The target is FliS from Idiomarinaceae, a flagellar secretion chaperone.

Target sequence: MKKGLNAYKQVGVRDQLGAADAYQVIQMLMQGGIDRMVMAKAAIERKDLSAKSEHISRAIAIVRALNDSLRPVEGGEEITNNLGSLYDFIVDSLSEASRENSVEKIKASQDILSTIKEGWDSIPQDVRQSTLSSHHANAEGF

The site is mostly helical, with hydrophobic side chains bordered by polar and charged ones. An 87-residue minibinder meets it mainly through binder helices 1 and 4.

Starting binder sequence: KEKRKKLMGLLKNFSEKAFEKKLEKFAKIEGEDVAKDIKEEFDKAKDEKAIKKLLEKAAKIFKGEPNTLFFMLFFMMMKIYWKARQQ

Co-folded model of the target and the binder:
């Protein structure tokens, strides 16, 4: 009984997240990329190079997904080009770090993505909710 | 360290250009006096609390505006450029 009630509460939370929130999806991708870079550094330090390669490959995939997900509506082309170039530099730096087993180069990529995420996290909530509700309704307008 | 400085330099240049261009577009939408006030407060912001207050102030000026992607990206670029300058 009580565990069934917790499942209902969890479903309610999932419904709220699932209805919503491209802002949160991008935020989670950025955090996921950072987490994979942290894991890759730890793997290098313990000399588990198979785990390092897996974590870096995943971080690269996440950064490429971030590039694709910010491919914009009309009028945002300059920002998309600039962010795309920056994400390409991060991918190149991660690839170099993987070939070199360089904790320092992973840290460099982590610092850049963390700074980008600080920018994303700093978007005021009033702008986020108004924007996401409007775009969500339009996308589902079929 | 040298790779990190190069990447942070690229981030700073990118975010500066994006901020300046977005601030110019913002001035055309909301008026040059408002944009100048935001720029001056941006230059005076010394810590995370000051920049957070500026972002919240600017968001209230734009409450209800339909051009939402532009404004999300503008706030994102403001914070990124401010942070990059702190180095």
């Amino acid at each position: 009984m009580k565990k069934g009630l917790n499942a209902y509460k969890q479903v309610g939370v999932r419904d709220q997240l699932g209805a919503a929130d491209a802002y949160q999806v991008i935020q989670m991708l950025m955090q996921g990329g950072i987490d994979r870079m942290v894991m890759a550094k730890a793997a290098i330090e313990r000399k588990d190079l198979s785990a390092k390669s897996e974590h870096i490959s995943r971080a690269i995939a996440i950064v490429r997904a971030l590039n694709d997900s910010l491919r914009p509506v009309e009028g945002g082309e300059e920002i998309t080009n600039n962010l795309g170039s920056l994400y390409d530099f991060i991918v190149d730096s991660l690839s170099e770090a993987s070939r070199e087993n360089s904790v320092e180069k992973i840290k460099a990529s982590q610092d850049i993505l963390s700074t980008i995420k600080e920018g994303w996290d700093s978007i005021p909530q009033d702008v986020r909710q108004s924007t996401l509700s409007s775009h969500h309704a339009n996308a589902e307008g079929f | 360290k040298e790779k990190r400085k190069k990447l942070m330099g690229l981030l700073k240049n990118f975010s500066e250009k994006a901020f300046e261009k977005k601030l110019e577009k913002f001035a055309k939408i909301e008026g040059e006096d408002v944009a100048k006030d935001i720029k001056e407060e941006f230059d005076k912001a010394k810590d995370e609390k000051a920049i957070k207050k500026l972002l919240e102030k600017a968001a209230k000026i734009f409450k209800g505006e339909p051009n939402t992607l532009f404004f999300m990206l503008f706030f994102m670029m403001m914070k990124i450029y401010w942070k990059a300058r702190q180095q």

Helix 1 runs across the target's Ile79, Leu86, Phe89 and Ile112, while helix 4 covers the stretch from Thr115 to Thr131. Every structure and outcome here reflects how a prediction model sees the interface, and none comes from a laboratory measurement. Each mutant is compared with the parent sequence, meaning the best design up to that point.

## Met76 to Tyr

The binder's Met76, in helix 4, rests against the target's Gly119, Trp120 and Ile123. With Tyr here, predicted affinity is lower, and the mutation is dropped. The model cannot place the mutant reliably; a rigid ring may fit poorly where flexible methionine lies close to the target helix.

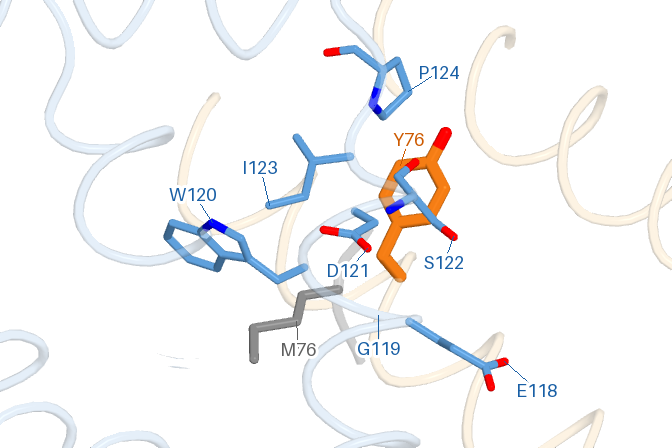
Met76 to Tyr, overlaid on the parent's pose, with the old side chain gray, the new one orange and target residues, including Gly119, Trp120 and Ile123, blue. In every panel, a dashed line is a polar contact in that particular model; a bond that most other predictions lack is treated as absent in the text.

## Lys21 to His and Met72 to Ile

Lys21 in helix 1 forms a salt bridge with the target's Glu78, and Met72 in helix 4 touches its Trp120, Ile123, Val127 and Thr131. The pair of mutations is predicted to be damaging and is not kept. No dependable bound structure emerges, so the cost cannot be assigned to either change.

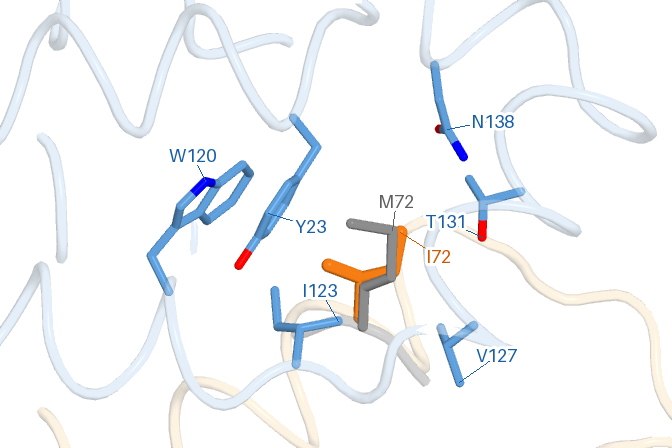
Met72 to Ile among the target's Trp120, Ile123, Val127 and Thr131.

## Lys3 to Tyr and Leu69 to Glu

In helix 1, Lys3 contacts the target's Ser93 and pairs with its Glu96; in helix 4, Leu69 meets the target's Val73. Predicted affinity is much higher, and this mutant becomes the parent sequence. Tyr3 hydrogen-bonds to Ser93 and lies against the target's Lys105 and Ala108, while Glu69 keeps Val73 and reaches the target's His135. Tyrosine's combination of ring and hydroxyl may suit this partly polar patch, but either mutation could supply the gain.

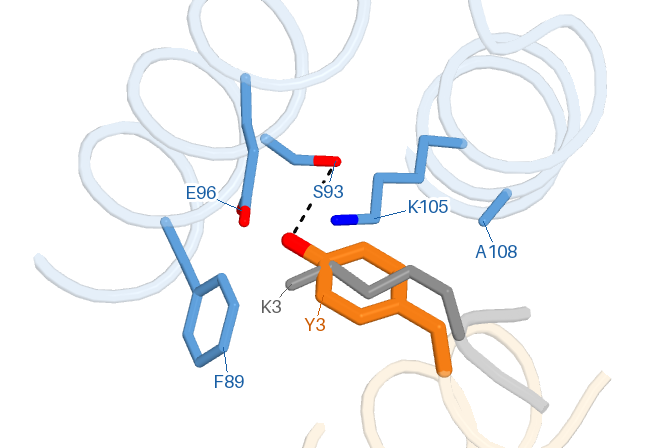
Lys3 to Tyr beside the target's Ser93, Glu96, Lys105 and Ala108.

## Lys83 to Tyr

Lys83 in helix 4 lies against the target's Thr115 and makes a salt bridge with its Glu118. Tyr is predicted to be severely damaging, so Lys stays. The mutant's placement is uncertain, but losing the positive charge opposite Glu118 is a plausible cause.

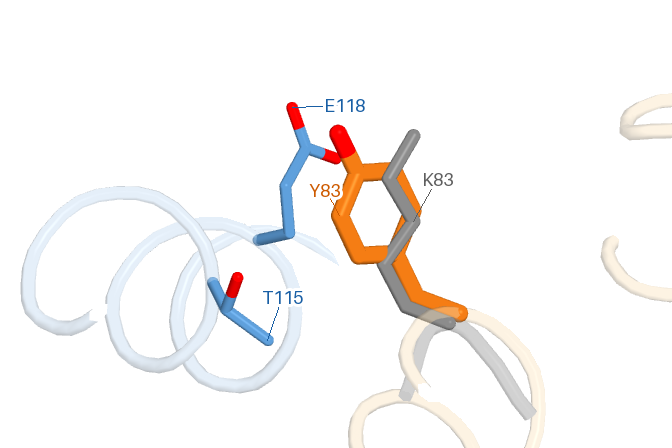
Lys83 to Tyr with the target's Thr115 and Glu118.

## Ile80 to Lys

Also in helix 4, Ile80 sits on the target's Ile116 and Gly119. Predicted affinity falls steeply with Lys, and the parent sequence stands. The model finds no convincing complex, perhaps because binding would bury a charge against a nonpolar surface.

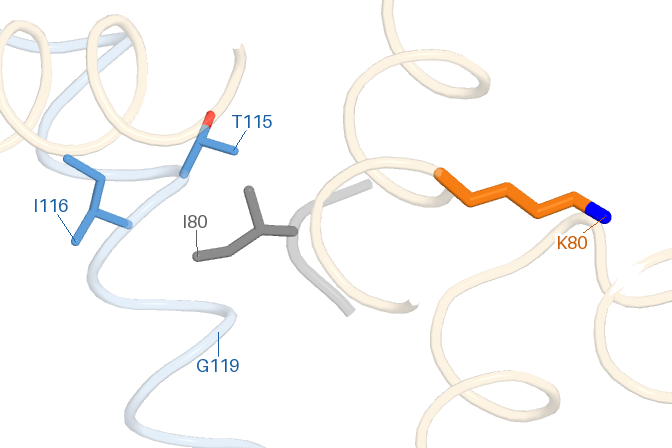
Ile80 to Lys, overlaid on the parent's pose, near the target's Thr115, Ile116 and Gly119.

## Leu7 to Phe and Phe14 to Arg

Along helix 1, Leu7 touches the target's Phe89, Ala108 and Ile112, and Phe14 its Ile79, Asn82 and Leu83. This mutant has lower predicted affinity and is set aside. Phe7 keeps leucine's partners and adds the target's Ser93, but Arg14 retains only Asn82. Elsewhere, binder Met76 reaches Leu83 and binder Lys21 loses its salt bridge. Reduced hydrophobic contact at position 14 is a likely cost, though the mutations are not separated.

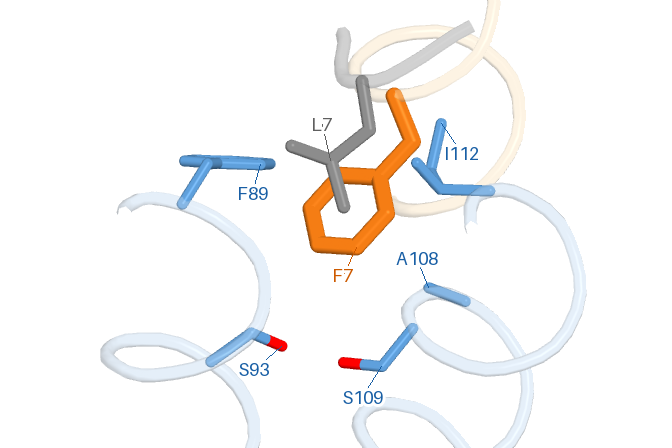
Leu7 to Phe among the target's Phe89, Ser93, Ala108 and Ile112.

## Arg4 to Val

Arg4 in helix 1 touches the target's Ala108 and pairs with its Asp111, while lying near its like-charged Lys107. Val gives much lower predicted affinity and is rejected. It contacts only Ala108, which suggests that the salt bridge is worth more than any relief from repulsion.

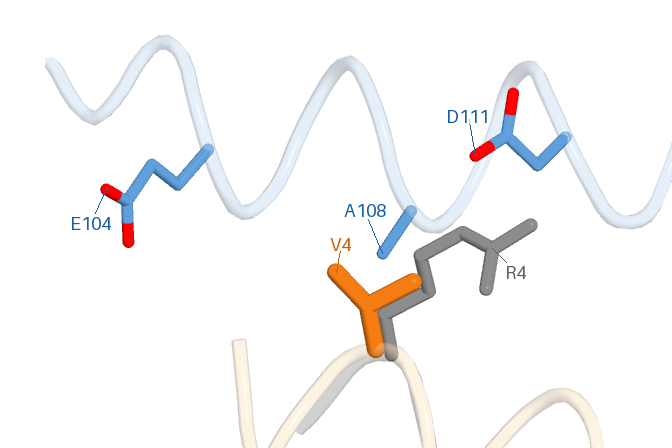
Arg4 to Val near the target's Glu104, Ala108 and Asp111.

## Met77 to Arg and Lys79 to Thr

In helix 4, Met77 meets the target's Ile79, while the binder's Lys79 lies along target Gly119 and Ser122, hydrogen-bonding to the serine. Together the mutations are predicted to be highly damaging, and neither is kept. With no trustworthy pose, the cause is open: a charge beside Ile79 and a threonine too short to reach Ser122 are both candidates.

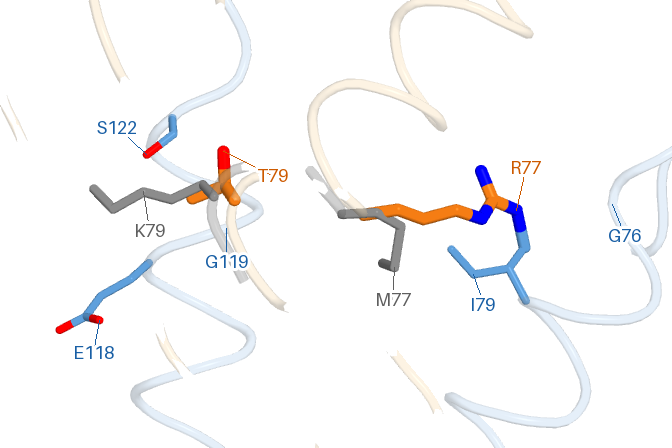
Met77 to Arg and Lys79 to Thr, with the target's Ile79, Gly119 and Ser122.

## Lys1 to Ser

Lys1, in the loop at the binder's amino terminus, only grazes the target's Glu104. Ser is predicted to be advantageous and joins the parent sequence. It sits against Glu104 and forms a hydrogen bond with it, although binder Thr68 loses contact with target Thr131. The short hydroxyl side chain probably makes this bond at little cost in flexibility.

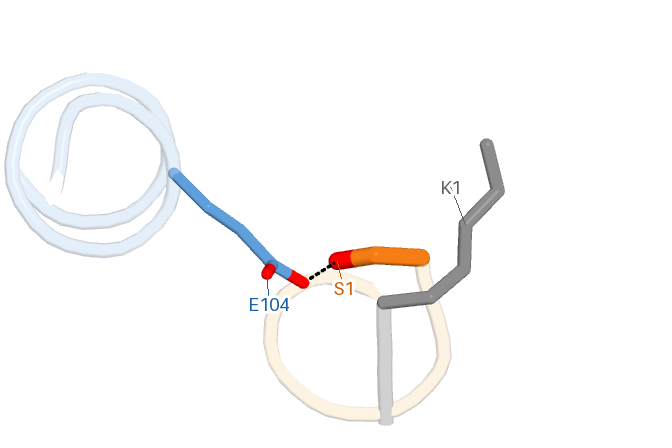
Lys1 to Ser beside the target's Glu104.

## Lys21 to Gly

The binder's Lys21 engages the target through its salt bridge with Glu78. Predicted affinity is about the same with Gly, and the parent sequence is retained. Gly21 has no consistent target contact, so this charge pair appears to contribute little. That casts some suspicion on Met72 to Ile in the earlier double mutant, although His21 could have its own cost.

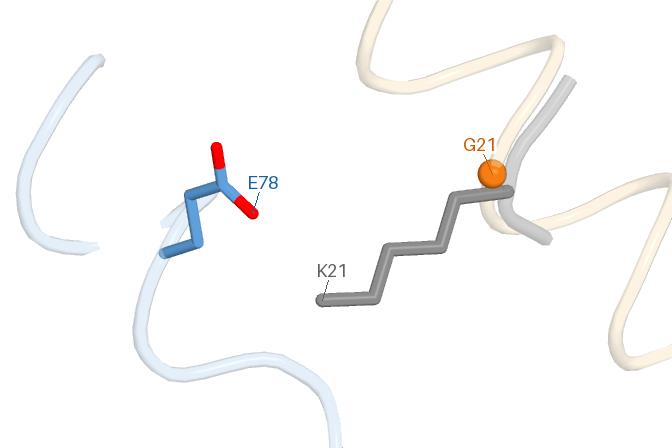
Lys21 to Gly opposite the target's Glu78.

## Leu55 to Phe and Lys60 to His

From helix 3, Leu55 just brushes the target's Ser122 and Pro124, and Lys60 scarcely reaches its Asp126. The mutations are predicted to be tolerated, without a gain, and are not carried forward. Phe55 settles against Ser122 and Pro124, while His60 makes no lasting contact. These peripheral positions may matter little, or their effects may cancel.

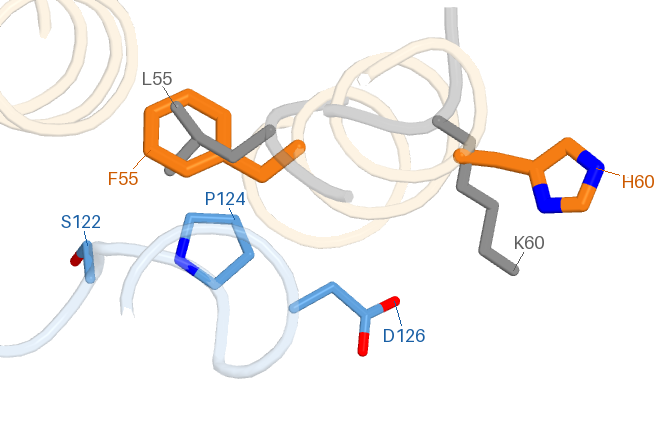
Leu55 to Phe and Lys60 to His, with the target's Ser122, Pro124 and Asp126.

## Met76 to Arg

The binder's Met76 still covers the target's Gly119, Trp120 and Ile123. Predicted affinity is far lower with Arg, so Met remains. As with Tyr, no reliable binding arrangement appears. Both replacements are larger and carry polar ends, suggesting a snug space suited to a nonpolar chain.

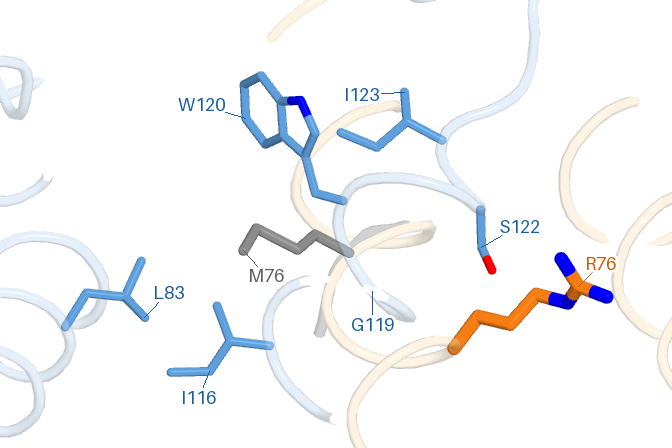
Met76 to Arg, overlaid on the parent's pose, among the target's Leu83, Gly119, Trp120 and Ile123.

## Lys22 to Leu

Lys22 in helix 1 leans on the target's Ile79. Leu brings much higher predicted affinity, making this mutant the parent sequence. Leu22 touches the same isoleucine, while binder Lys25 gains contact with target Gly75 and binder Thr68 regains target Thr131. Leucine probably covers Ile79 better, without drawing a charged group away from water.

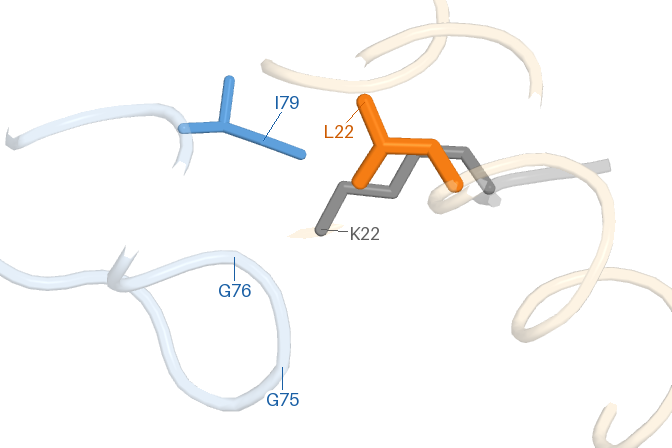
Lys22 to Leu beside the target's Gly75, Gly76 and Ile79.

## Met72 to Arg

The binder's Met72 spans the target's Trp120, Ile123, Val127 and Thr131. Arg leaves predicted affinity essentially unchanged and is not adopted. It keeps Ile123 and hydrogen-bonds to the backbone of Val127, while the binder's Thr68 and Glu69 lose target Thr131 and Val73, respectively. The new bond may offset lost packing, an option that short, branched isoleucine lacks.

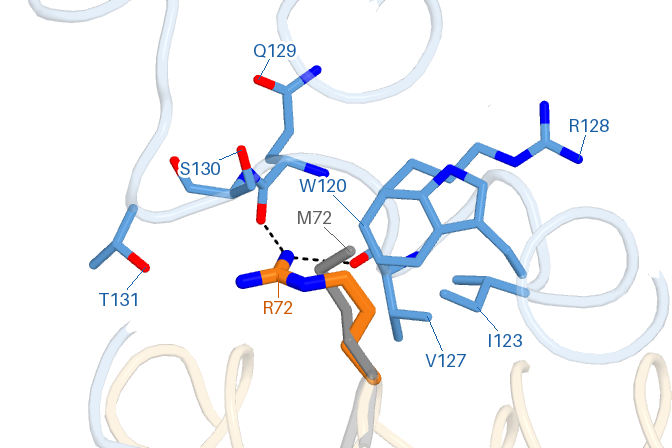
Met72 to Arg among the target's Trp120, Ile123, Val127 and Thr131.

## Tyr3 to Arg and Phe14 to Ile

The binder's Tyr3 hydrogen-bonds to target Ser93 and touches Lys105 and Ala108; its Phe14 covers target Ile79, Asn82, Leu83 and Leu86. The combination is predicted to be neutral, so the parent sequence stays. Arg3 keeps tyrosine's partners and adds a salt bridge to target Glu96, though it puts positive charge near Lys105. Ile14 holds only Asn82 and Leu86. The binder's Leu10 and Leu11 gain hydrophobic contacts, while its Ser1 lets go of target Glu104. Gains and losses plausibly balance.

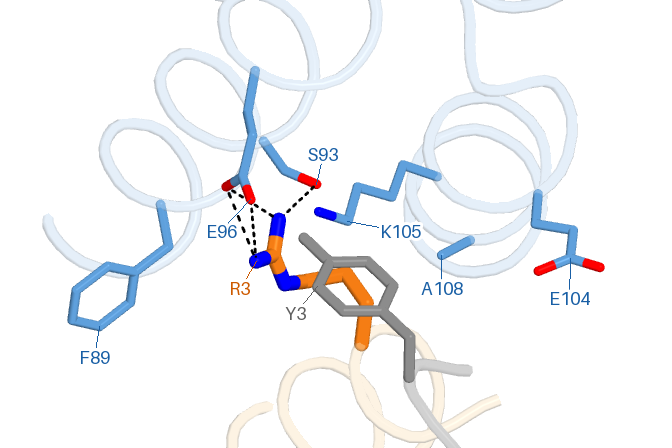
Tyr3 to Arg near the target's Ser93, Glu96, Lys105 and Ala108.

## Ala59 to Phe

Ala59 in helix 3 sits against the target's Pro124. Phe is predicted to be damaging and is discarded. The ring additionally reaches the target's Asp126 and Val127, but binder Met72 loses target Trp120. Since Arg72 gives up that contact harmlessly, this loss alone is an incomplete explanation; the added bulk may disturb how the neighboring helices sit.

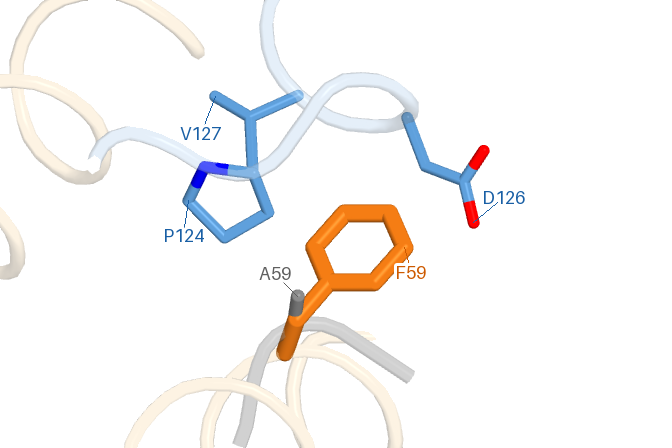
Ala59 to Phe with the target's Pro124, Asp126 and Val127.

## Met8 to Phe

Met8 in helix 1 contacts the target's Asp111 and Ile112. Predicted affinity hardly moves with Phe, and Met is retained. Phe8 has the same partners, and binder Arg4 no longer lies close to target Lys107. There seems to be room for either hydrophobic shape.

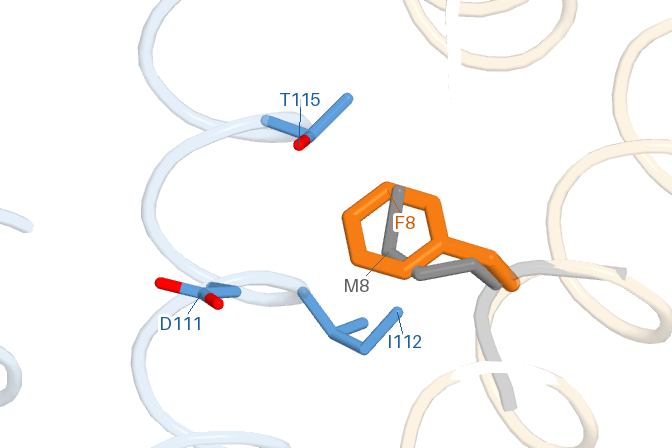
Met8 to Phe beside the target's Asp111, Ile112 and Thr115.

## Leu7 to Gln

The binder's Leu7 lies among the target's Phe89, Ala108 and Ile112. Gln is predicted to be tolerated but no better, leaving the parent sequence as it is. Gln7 preserves these contacts, although binder Tyr3 loses its hydrogen bond to target Ser93. A side chain of similar size can apparently serve here even with a polar tip.

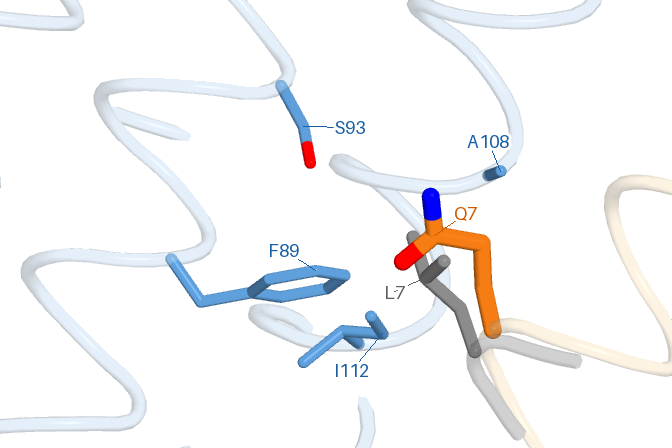
Leu7 to Gln among the target's Phe89, Ser93, Ala108 and Ile112.

## Ala18 to Lys

Ala18 in helix 1 nestles against the target's Ile79. With Lys, predicted affinity is lower, so Ala stays. Lys18 contacts target Asn82 instead; the binder's Phe14 and Met77 also lose Ile79, and its Lys25 loses target Gly75. The long, charged chain probably loosens the cluster around Ile79.

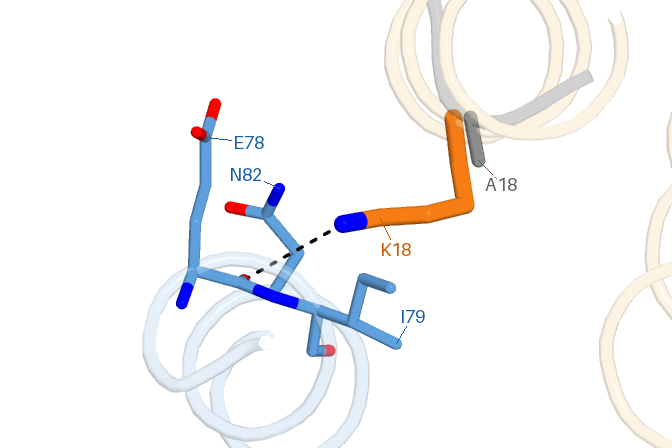
Ala18 to Lys near the target's Glu78, Ile79 and Asn82.

## What the predictions favor

The best design overall is the Lys22 to Leu mutant, which also carries Lys1 to Ser, Lys3 to Tyr and Leu69 to Glu. Its predicted affinity is much higher than that of the starting binder, and its interface is modelled with confidence.

Final binder sequence: SEYRKKLMGLLKNFSEKAFEKLLEKFAKIEGEDVAKDIKEEFDKAKDEKAIKKLLEKAAKIFKGEPNTEFFMLFFMMMKIYWKARQQ

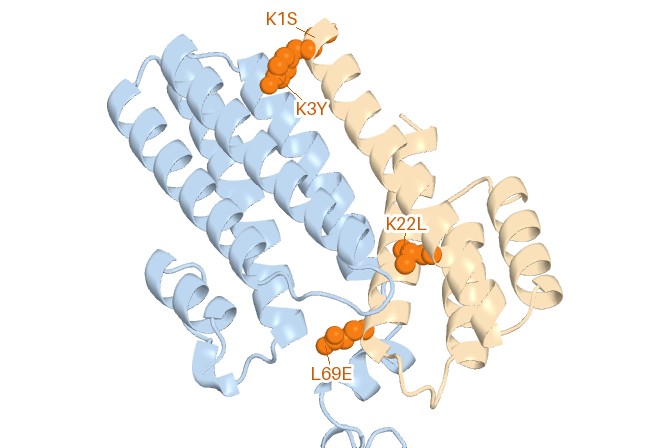
The whole final complex, with the target pale blue, the binder pale orange and side chains that differ from the start as orange spheres.

The predictions favor a binder that covers the target's hydrophobic patches with closely fitting, nonpolar side chains. In helix 4, that means Met76 and Ile80 against the surface around target Ile116, Gly119 and Trp120. Around the target's Ile79, it means leucine at binder position 22, a small residue at 18 and probably hydrophobic residues at 14 and 77, although the evidence for those comes only from double mutants.

At the borders, the predictions favor particular polar partners: binder Arg4 for target Asp111, Lys83 for Glu118 and Ser1 for Glu104. The binder's Tyr3 and Glu69 are favored as a pair, and its Lys79 may be worth keeping for the bond to target Ser122. There is more latitude at binder positions 7, 8, 21 and 72, which accept Gln, Phe, Gly and Arg, respectively.

The changes to avoid are positive charge at binder positions 18, 76 and 80, aromatic bulk at 59 and 76, and removal of the salt bridges at 4 and 83. A side chain that touches more of the target does not necessarily raise predicted affinity; the designs that fare best match the local chemistry and leave room for their neighbors.